# A minibinder for the bacterial ribonuclease P protein component

Target sequence: MLKKGLRLRKKEDFDRVFRSGKPLFFNEIGCRYLEGGSSLRLGFSFSKKHLPLAVDRNRLRRVLSEAFFQLKEEWPEHGDIIFFTVKKPKKTDMTTGRAIIRSLFEQIKKSQKAKQL

Starting binder: NRIRRLIRRIIREFKEVEETGDYDEAADIFADYLKEINEIRRANGGEEDPEAFNAAFNLWWKLLKVVDADEDELEEALEALEEAFEALEEALEQ

Here is the predicted structure of the unmutated complex.
């Protein structure tokens, strides 16, 4: 699990990110990203439709969390990110996890650069 | 407007889903529509129709909750789904 200071936990925070965050997609995974705050925080919300067994949901969370930390040099500066499933994932290995996180981070950064106009 | 056309399609198809009860299949289909809408929004600068998009996303999210619901949760999940549908219809009227 993520360190205590890097985890979204409150329902109102999840609701705010889903209401106002920017949606981004890569394959079977998506996220909503809400810029702001003083630090980076992550949340996860995986449907039982896509991953019926809790062990599989926990595995995906661990893979994405570890990929997140391995890609520390590519982090957005601040904000809240909630990862969710769009479809049943075909693979939940670390190579796939890093590809997902890198792609979503790149999309976040592109969105921020375009806004500077 | 392509985004509004896709959202009207979601509304039409959701009315059919209410009659058939095929919520699981609808969740897959609506996810694809949302990804298409998002691609169009990104191509147009990223912020087109935010209220209608967020309402459509919330409909899909509540649909997932219906699919995931246990017997004790189903009635509340269906009520939340209907509220999300009404909100989507209202958001599109503007």
């Amino acid at each position: 699990m993520l360190k205590k200071g890097l985890r979204l936990r409150k329902k109102e925070d999840f609701d705010r990110v889903f209401r106002s965050g920017k949606p981004l997609f890569f394959n079977e995974i998506g996220c909503r990203y809400l810029e702001g705050g003083s630090s980076l925080r992550l949340g996860f919300s995986f449907s039982k439709k896509h991953l019926p067994l809790a062990v599989d949901r926990n595995r995906l969370r661990r893979v994405l969390s570890e990929a997140f930390f391995q890609l520390k040099e590519e982090w957005p500066e601040h904000g809240d990110i909630i990862f969710f499933t769009v479809k049943k994932p075909k693979k939940t290995d670390m190579t796939t996890g890093r590809a997902i996180i890198r792609s979503l981070f790149e999309q976040i950064k592109k969105s921020q650069k375009a806004k500077q106009l | 407007n392509r985004i509004r056309r896709l959202i009207r399609r979601i509304i039409r198809e959701f009315k059919e889903v209410e009659e058939t009860g095929d919520y699981d299949e609808a969740a897959d289909i609506f996810a694809d529509y949302l990804k298409e809408i998002n691609e169009i929004r990104r191509a147009n600068g990223g912020e087109e129709d935010p209220e209608a998009f967020n309402a459509a996303f919330n409909l899909w999210w509540k649909l997932l909750k219906v699919v995931d619901a246990d017997e004790d949760e189903l009635e509340e999940a269906l009520e939340a789904l209907e509220e999300a549908f009404e909100a989507l219809e209202e958001a599109l009227e503007q």

All structures and binding effects described here were computed, and none was measured.

## Helix 2 along target Lys49 and Phe25

The first variant of the binder was Asp24Ser/Lys35Gln/Ala52Leu. Asp24 had formed a salt bridge with target Lys49, Lys35 had touched target Phe25 and the Asn27 backbone, and Ala52 had no lasting contact. Computed binding went up, and this variant became the parent for further mutations. Ser24 hydrogen-bonded to Lys49, Gln35 added packing against target Val86, and binder Leu64 met target His50. The extra packing may have helped, but no mutation could be credited alone.

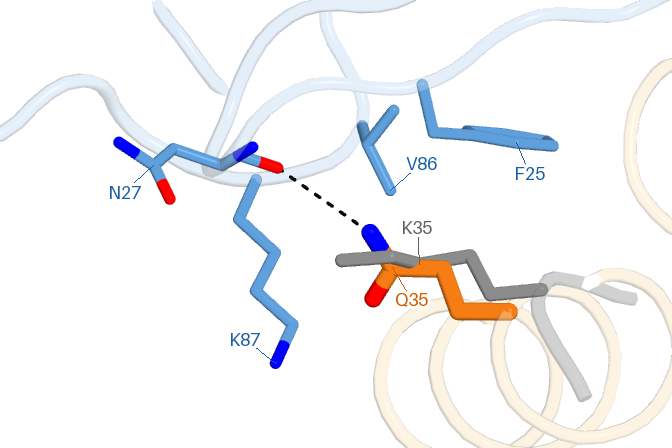
Lys35Gln beside target Phe25, Asn27, Val86 and Lys87, with the old side chain gray, the new one orange and target residues blue. Only one of the repeated predictions is pictured each time, with dashes for its possible hydrogen bonds; the text goes by what most predictions agree on, which may be fewer bonds.

Ser24Thr added a methyl group to a serine that hydrogen-bonded to target Lys49 through both backbone and side chain. The variant came out far behind in the prediction and was dropped. Threonine kept the backbone bond but traded the other for packing, suggesting that its branch displaced a useful polar contact.

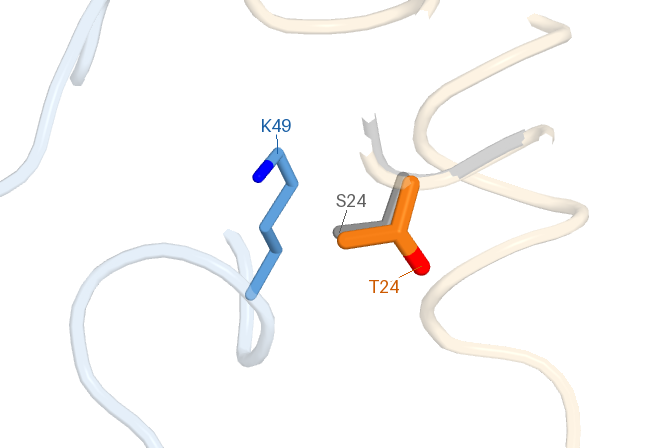
Ser24Thr beside target Lys49.

Asn38His replaced a residue that rested against target Phe25. Computed binding rose sharply, giving a new parent. His38 packed against target Leu24 and Phe25 and hydrogen-bonded to the Phe25 backbone and Gln107, while binder Phe57 gained contact with target Pro23 and Phe25. Imidazole probably suited this strand by combining a flat face with two hydrogen-bonding nitrogens.

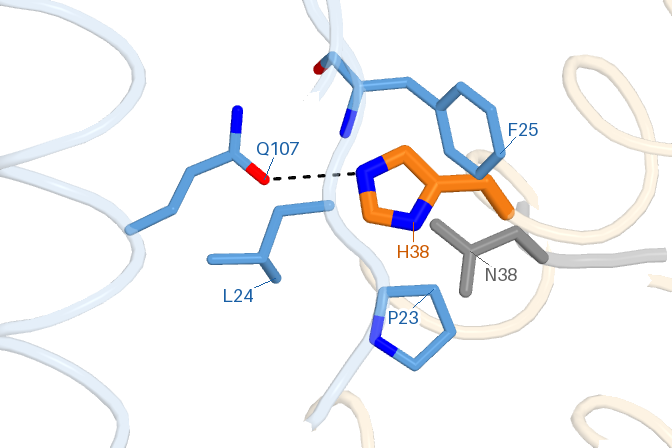
Asn38His with target Pro23, Leu24, Phe25 and Gln107.

## The periphery and the Phe25–Val86 patch

Lys15Arg/Glu19Asp/Leu52Ala/Lys65Arg changed three positions without stable target contacts, plus Lys65, which grazed target Ser45. This was a poorer predicted binder, and the parent stayed. Arg65 only brushed target Ser47, and binder Asp70 lost its salt bridge to target Lys48. Contacts at the mutated positions did not explain the decline.

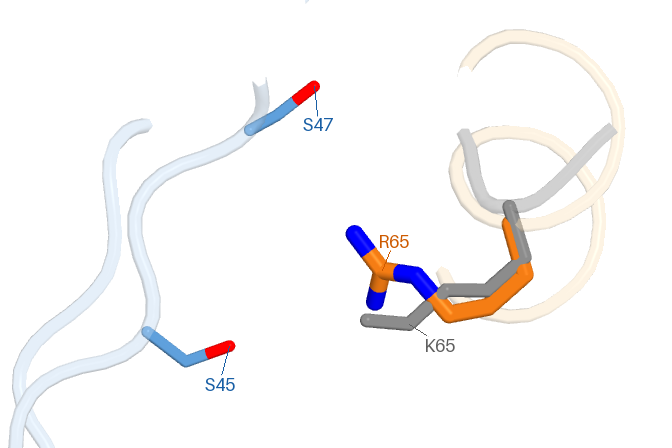
Lys65Arg near target Ser45 and Ser47.

In Gln35Leu/Asn58Met/Leu78Arg/Leu92Phe, only Gln35 had engaged the target, lying against Phe25 and Val86 and hydrogen-bonding to Lys87 and the Asn27 backbone. The variant came out ahead in the prediction, and all four mutations were carried forward. Leu35 kept the packing without the hydrogen bonds, Met58 lightly touched target Phe18 and Arg32, and the two helix 4 residues found no partner. A nonpolar side chain plausibly suited the Phe25–Val86 patch, although its effect was not isolated.

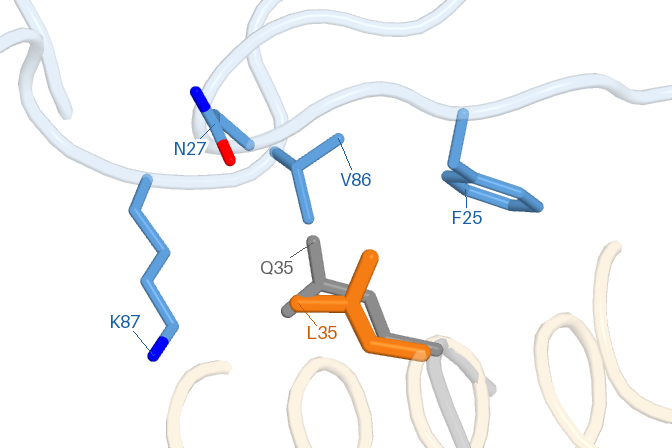
Gln35Leu with target Phe25, Asn27, Val86 and Lys87.

## Helix 3 at the target's Ser47–His50 loop

Leu64Phe/Lys65Arg/Asp68Lys altered the end of helix 3. Leu64 had lain against target His50, Lys65 had grazed target Ser45, and Asp68 had hydrogen-bonded to target Ser47 and the backbones of Lys48 and Lys49. The set was expected to reduce affinity greatly and was discarded. No reliable bound arrangement emerged, so new contacts could not be read. Placing a positive charge beside two target lysines, where a carboxylate had accepted hydrogen bonds, was one plausible cause.

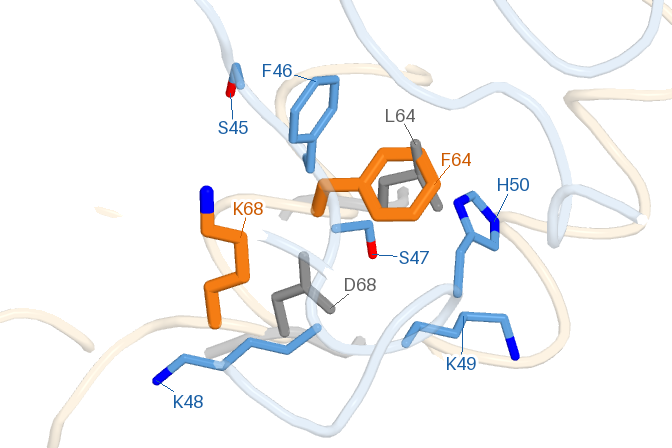
Asp68Lys and Leu64Phe along target residues Ser45 to His50.

## The face of the target's sheet

Ala27Lys/His38Tyr/Phe53His/Asn54Arg replaced His38, with its bonds to target Phe25 and Gln107, and three other contact residues. Ala27 had touched target Lys49, Phe53 had covered target Pro23 and Phe25, and Asn54 had bonded to target Arg32. Computed binding fell steeply, leaving the parent in place. This binder also could not be positioned with confidence. Repulsion near Lys49 or loss of the histidine's bonds might have contributed.

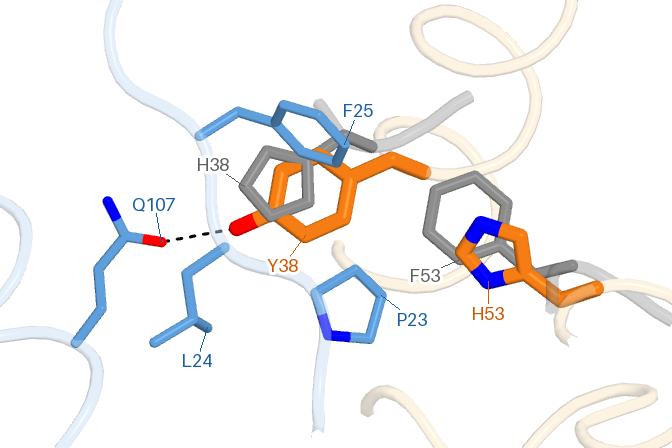
His38Tyr and Phe53His with target Pro23, Leu24, Phe25 and Gln107.

Ala27Gln/Ala31Val/His38Trp/Glu47Gln again changed Ala27 and His38, together with Ala31, which skimmed target Val86, and the loop residue Glu47, which paired with target Lys22. It was a much poorer predicted binder and was not kept. Gln27 still touched Lys49 and Val31 packed against target Val86 and Lys87, but the Lys22 salt bridge disappeared. Trp38 bonded to the target's Pro23 backbone in place of Phe25 and Gln107, and binder Arg42 and Phe53 each lost a contact. The larger ring may have unsettled its neighbors.

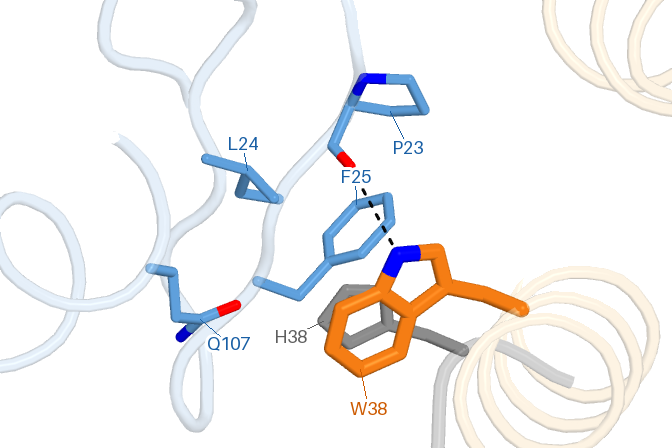
His38Trp with target Pro23, Leu24, Phe25 and Gln107.

Leu35Gln/Glu47Leu/Met58Asn/Trp61Met reversed two earlier mutations, removed the partner of target Lys22, and replaced a tryptophan seated on target Phe18, Ser45 and Phe84. In the prediction it fell far behind the parent. Gln35 recovered its hydrogen bonds and Asn58 bonded to target Arg32, but Met61 reached only Phe18, and binder Phe53 and Phe57 lost some packing. The added polar contacts apparently could not make up for a smaller aromatic cluster.

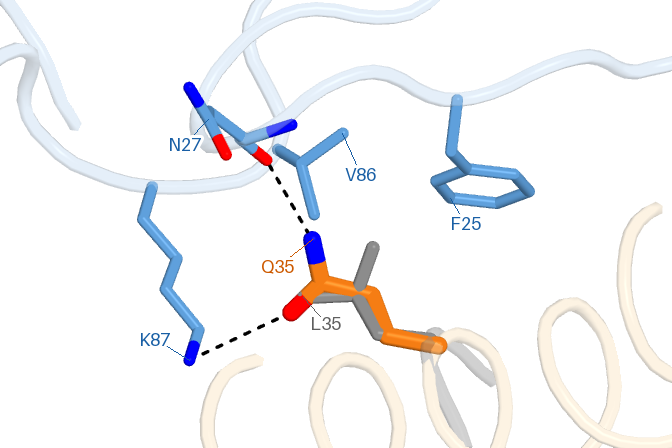
Leu35Gln with target Phe25, Asn27, Val86 and Lys87.

Leu35Gly removed the side chain lying across target Phe25 and Val86. Computed binding went down, so leucine stayed. Glycine made no persistent contact, probably leaving the patch uncovered, and may also have loosened the helix.

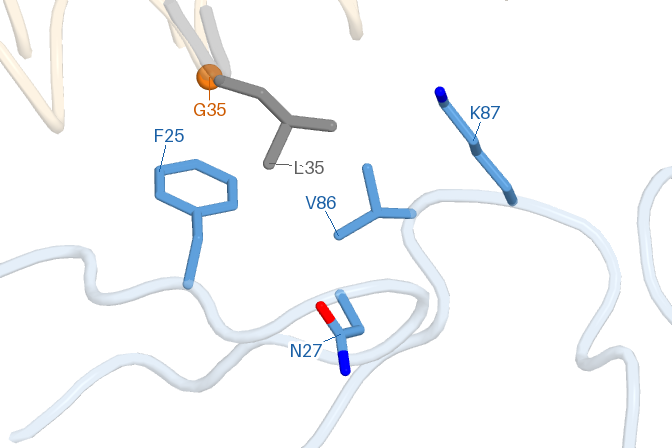
Leu35Gly with target Phe25, Asn27, Val86 and Lys87.

Ala27Glu/His38Ile/Phe57Asp/Asp68Gln changed His38, two residues facing the target's Lys49 loop, and Phe57, which spanned target Phe18, Pro23, Phe25, Arg32 and Phe84. The result was a far poorer predicted binder, and it was set aside. Glu27 and Asp57 formed salt bridges with Lys49 and Arg32, respectively, but Asp57 packed only against Pro23. Ile38 made no hydrogen bonds, and Gln68 lost the bond to the Lys49 backbone. Exposed ion pairs seemed a poor exchange for these combined losses.

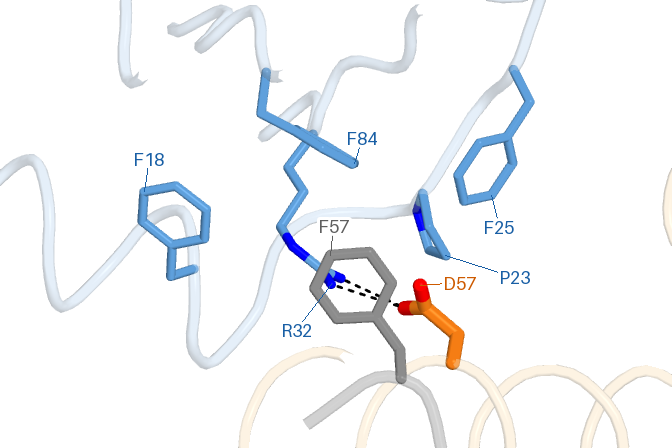
Phe57Asp with target Phe18, Pro23, Phe25, Arg32 and Phe84.

Leu35Val shortened the side chain over target Phe25 and Val86. Computed binding was essentially unchanged, and the parent kept leucine. Valine touched only Phe25. Taken with the glycine variant, this suggested that covering Phe25 mattered more here than reaching Val86.

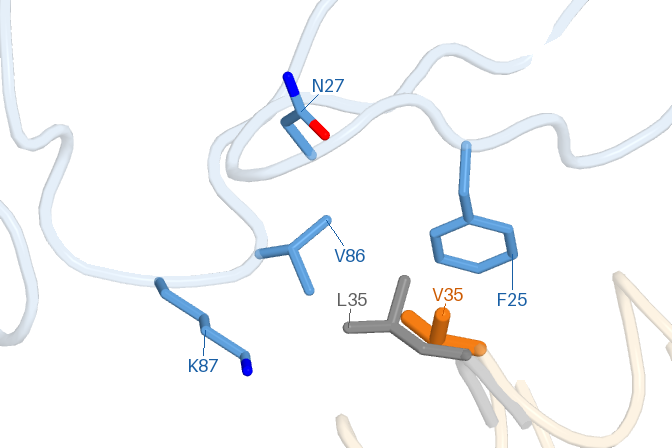
Leu35Val with target Phe25, Asn27, Val86 and Lys87.

## The charged rim and the aromatic center

Glu47Gln, on its own, neutralized the salt-bridge partner of target Lys22. The variant came out about level in the prediction and was not adopted. Gln47 merely brushed target Ala114. The bridge therefore seemed to contribute little, and its loss was unlikely to explain the earlier large declines.

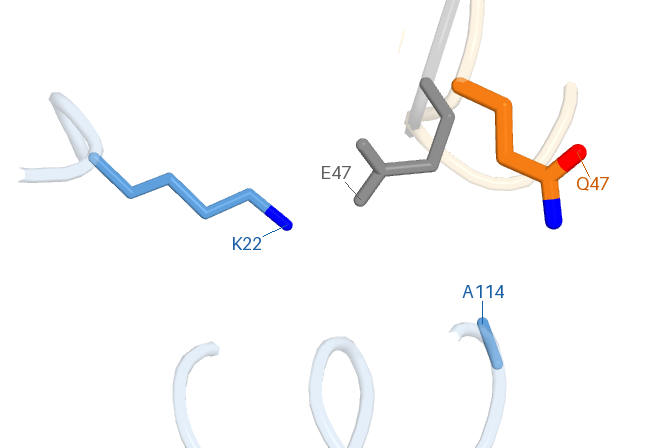
Glu47Gln with target Lys22 and Ala114.

His38Phe/Asp49Tyr/Leu59Phe/Trp61Phe exchanged the histidine bonded to target Phe25 and Gln107, the tryptophan on target Phe18, Ser45 and Phe84, and two residues without regular contacts. These mutations were expected to reduce affinity markedly, and none was retained. Phe38 packed against target Leu24 and Phe25 without hydrogen bonds, Phe61 touched only Phe18, and the other two still had no partner. Aromatic character alone was apparently insufficient at one or both contact sites.

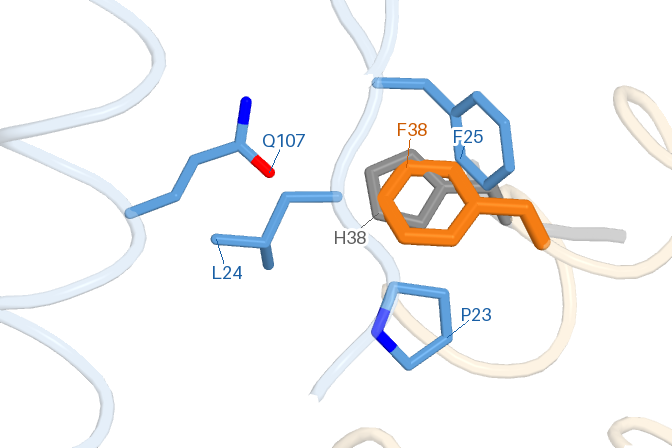
His38Phe with target Pro23, Leu24, Phe25 and Gln107.

Glu47Asp/Asn54Tyr/Phe57Asp/Trp60Tyr altered the partners of target Lys22 and Arg32, the broadly packed Phe57, and Trp60, which covered target Phe84 and Val86. Computed binding dropped far below that of the parent. Asp47 kept its salt bridge and Asp57 paired with Arg32, while Tyr54 left Arg32 for target Pro23. Tyr60 traded packing for a bond to the Val86 backbone, and binder His38 lost both hydrogen bonds. As in the other Phe57Asp variant, a depleted nonpolar center was a likely cause, though not an isolated one.

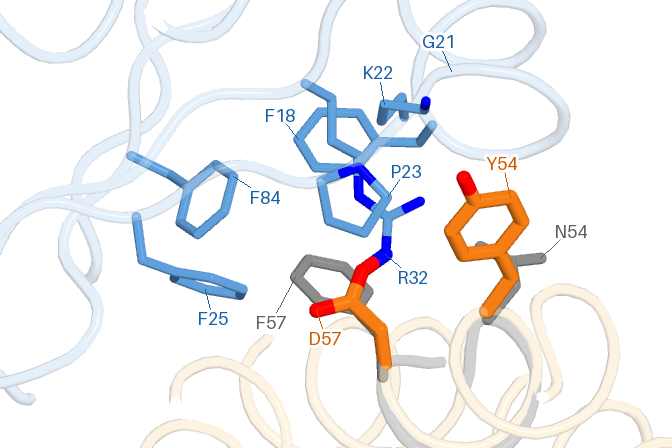
Phe57Asp and Asn54Tyr among target residues including Phe18, Pro23, Phe25, Arg32 and Phe84.

Asp32Asn removed the helix 2 charge that paired with target Lys87. Predicted binding held about steady, and the parent remained. Asn32 hydrogen-bonded to the same lysine, so a neutral polar contact appeared sufficient.

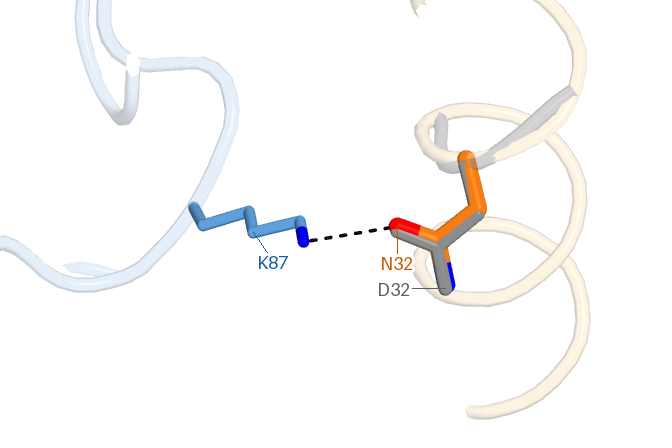
Asp32Asn beside target Lys87.

## The interface as a whole

The best design carried Asp24Ser/Lys35Leu/Asn38His/Ala52Leu/Asn58Met/Leu78Arg/Leu92Phe. It was a far better predicted binder than the starting design, with a confidently modelled interface.

Its sequence: NRIRRLIRRIIREFKEVEETGDYSEAADIFADYLLEIHEIRRANGGEEDPELFNAAFMLWWKLLKVVDADEDELEEAREALEEAFEALEEAFEQ

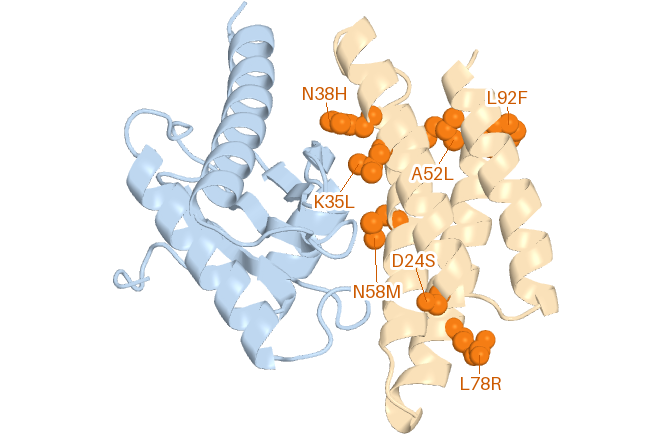
The whole complex, with the target pale blue, the binder pale orange and side chains that differ from the start as orange spheres.

The predictions most clearly favored histidine at binder position 38, where it packed against the target's Leu24–Phe25 strand and bonded to both that backbone and Gln107. They also favored keeping binder Phe53, Phe57, Trp60 and Trp61 over the target's sheet, and Asp68 against its Ser47–Lys49 loop, although these residues were changed only alongside others. Binder position 35 was well served by leucine or valine covering target Phe25, and position 24 by serine bonding to target Lys49.

Threonine at 24 and glycine at 35 were disfavored, as were combinations that replaced His38, put aspartate at 57, shrank Trp61 or reversed the charge at 68. The salt bridges to target Lys22 and Lys87 were each dispensable in the prediction, and new ion pairs did not rescue variants that had lost aromatic packing.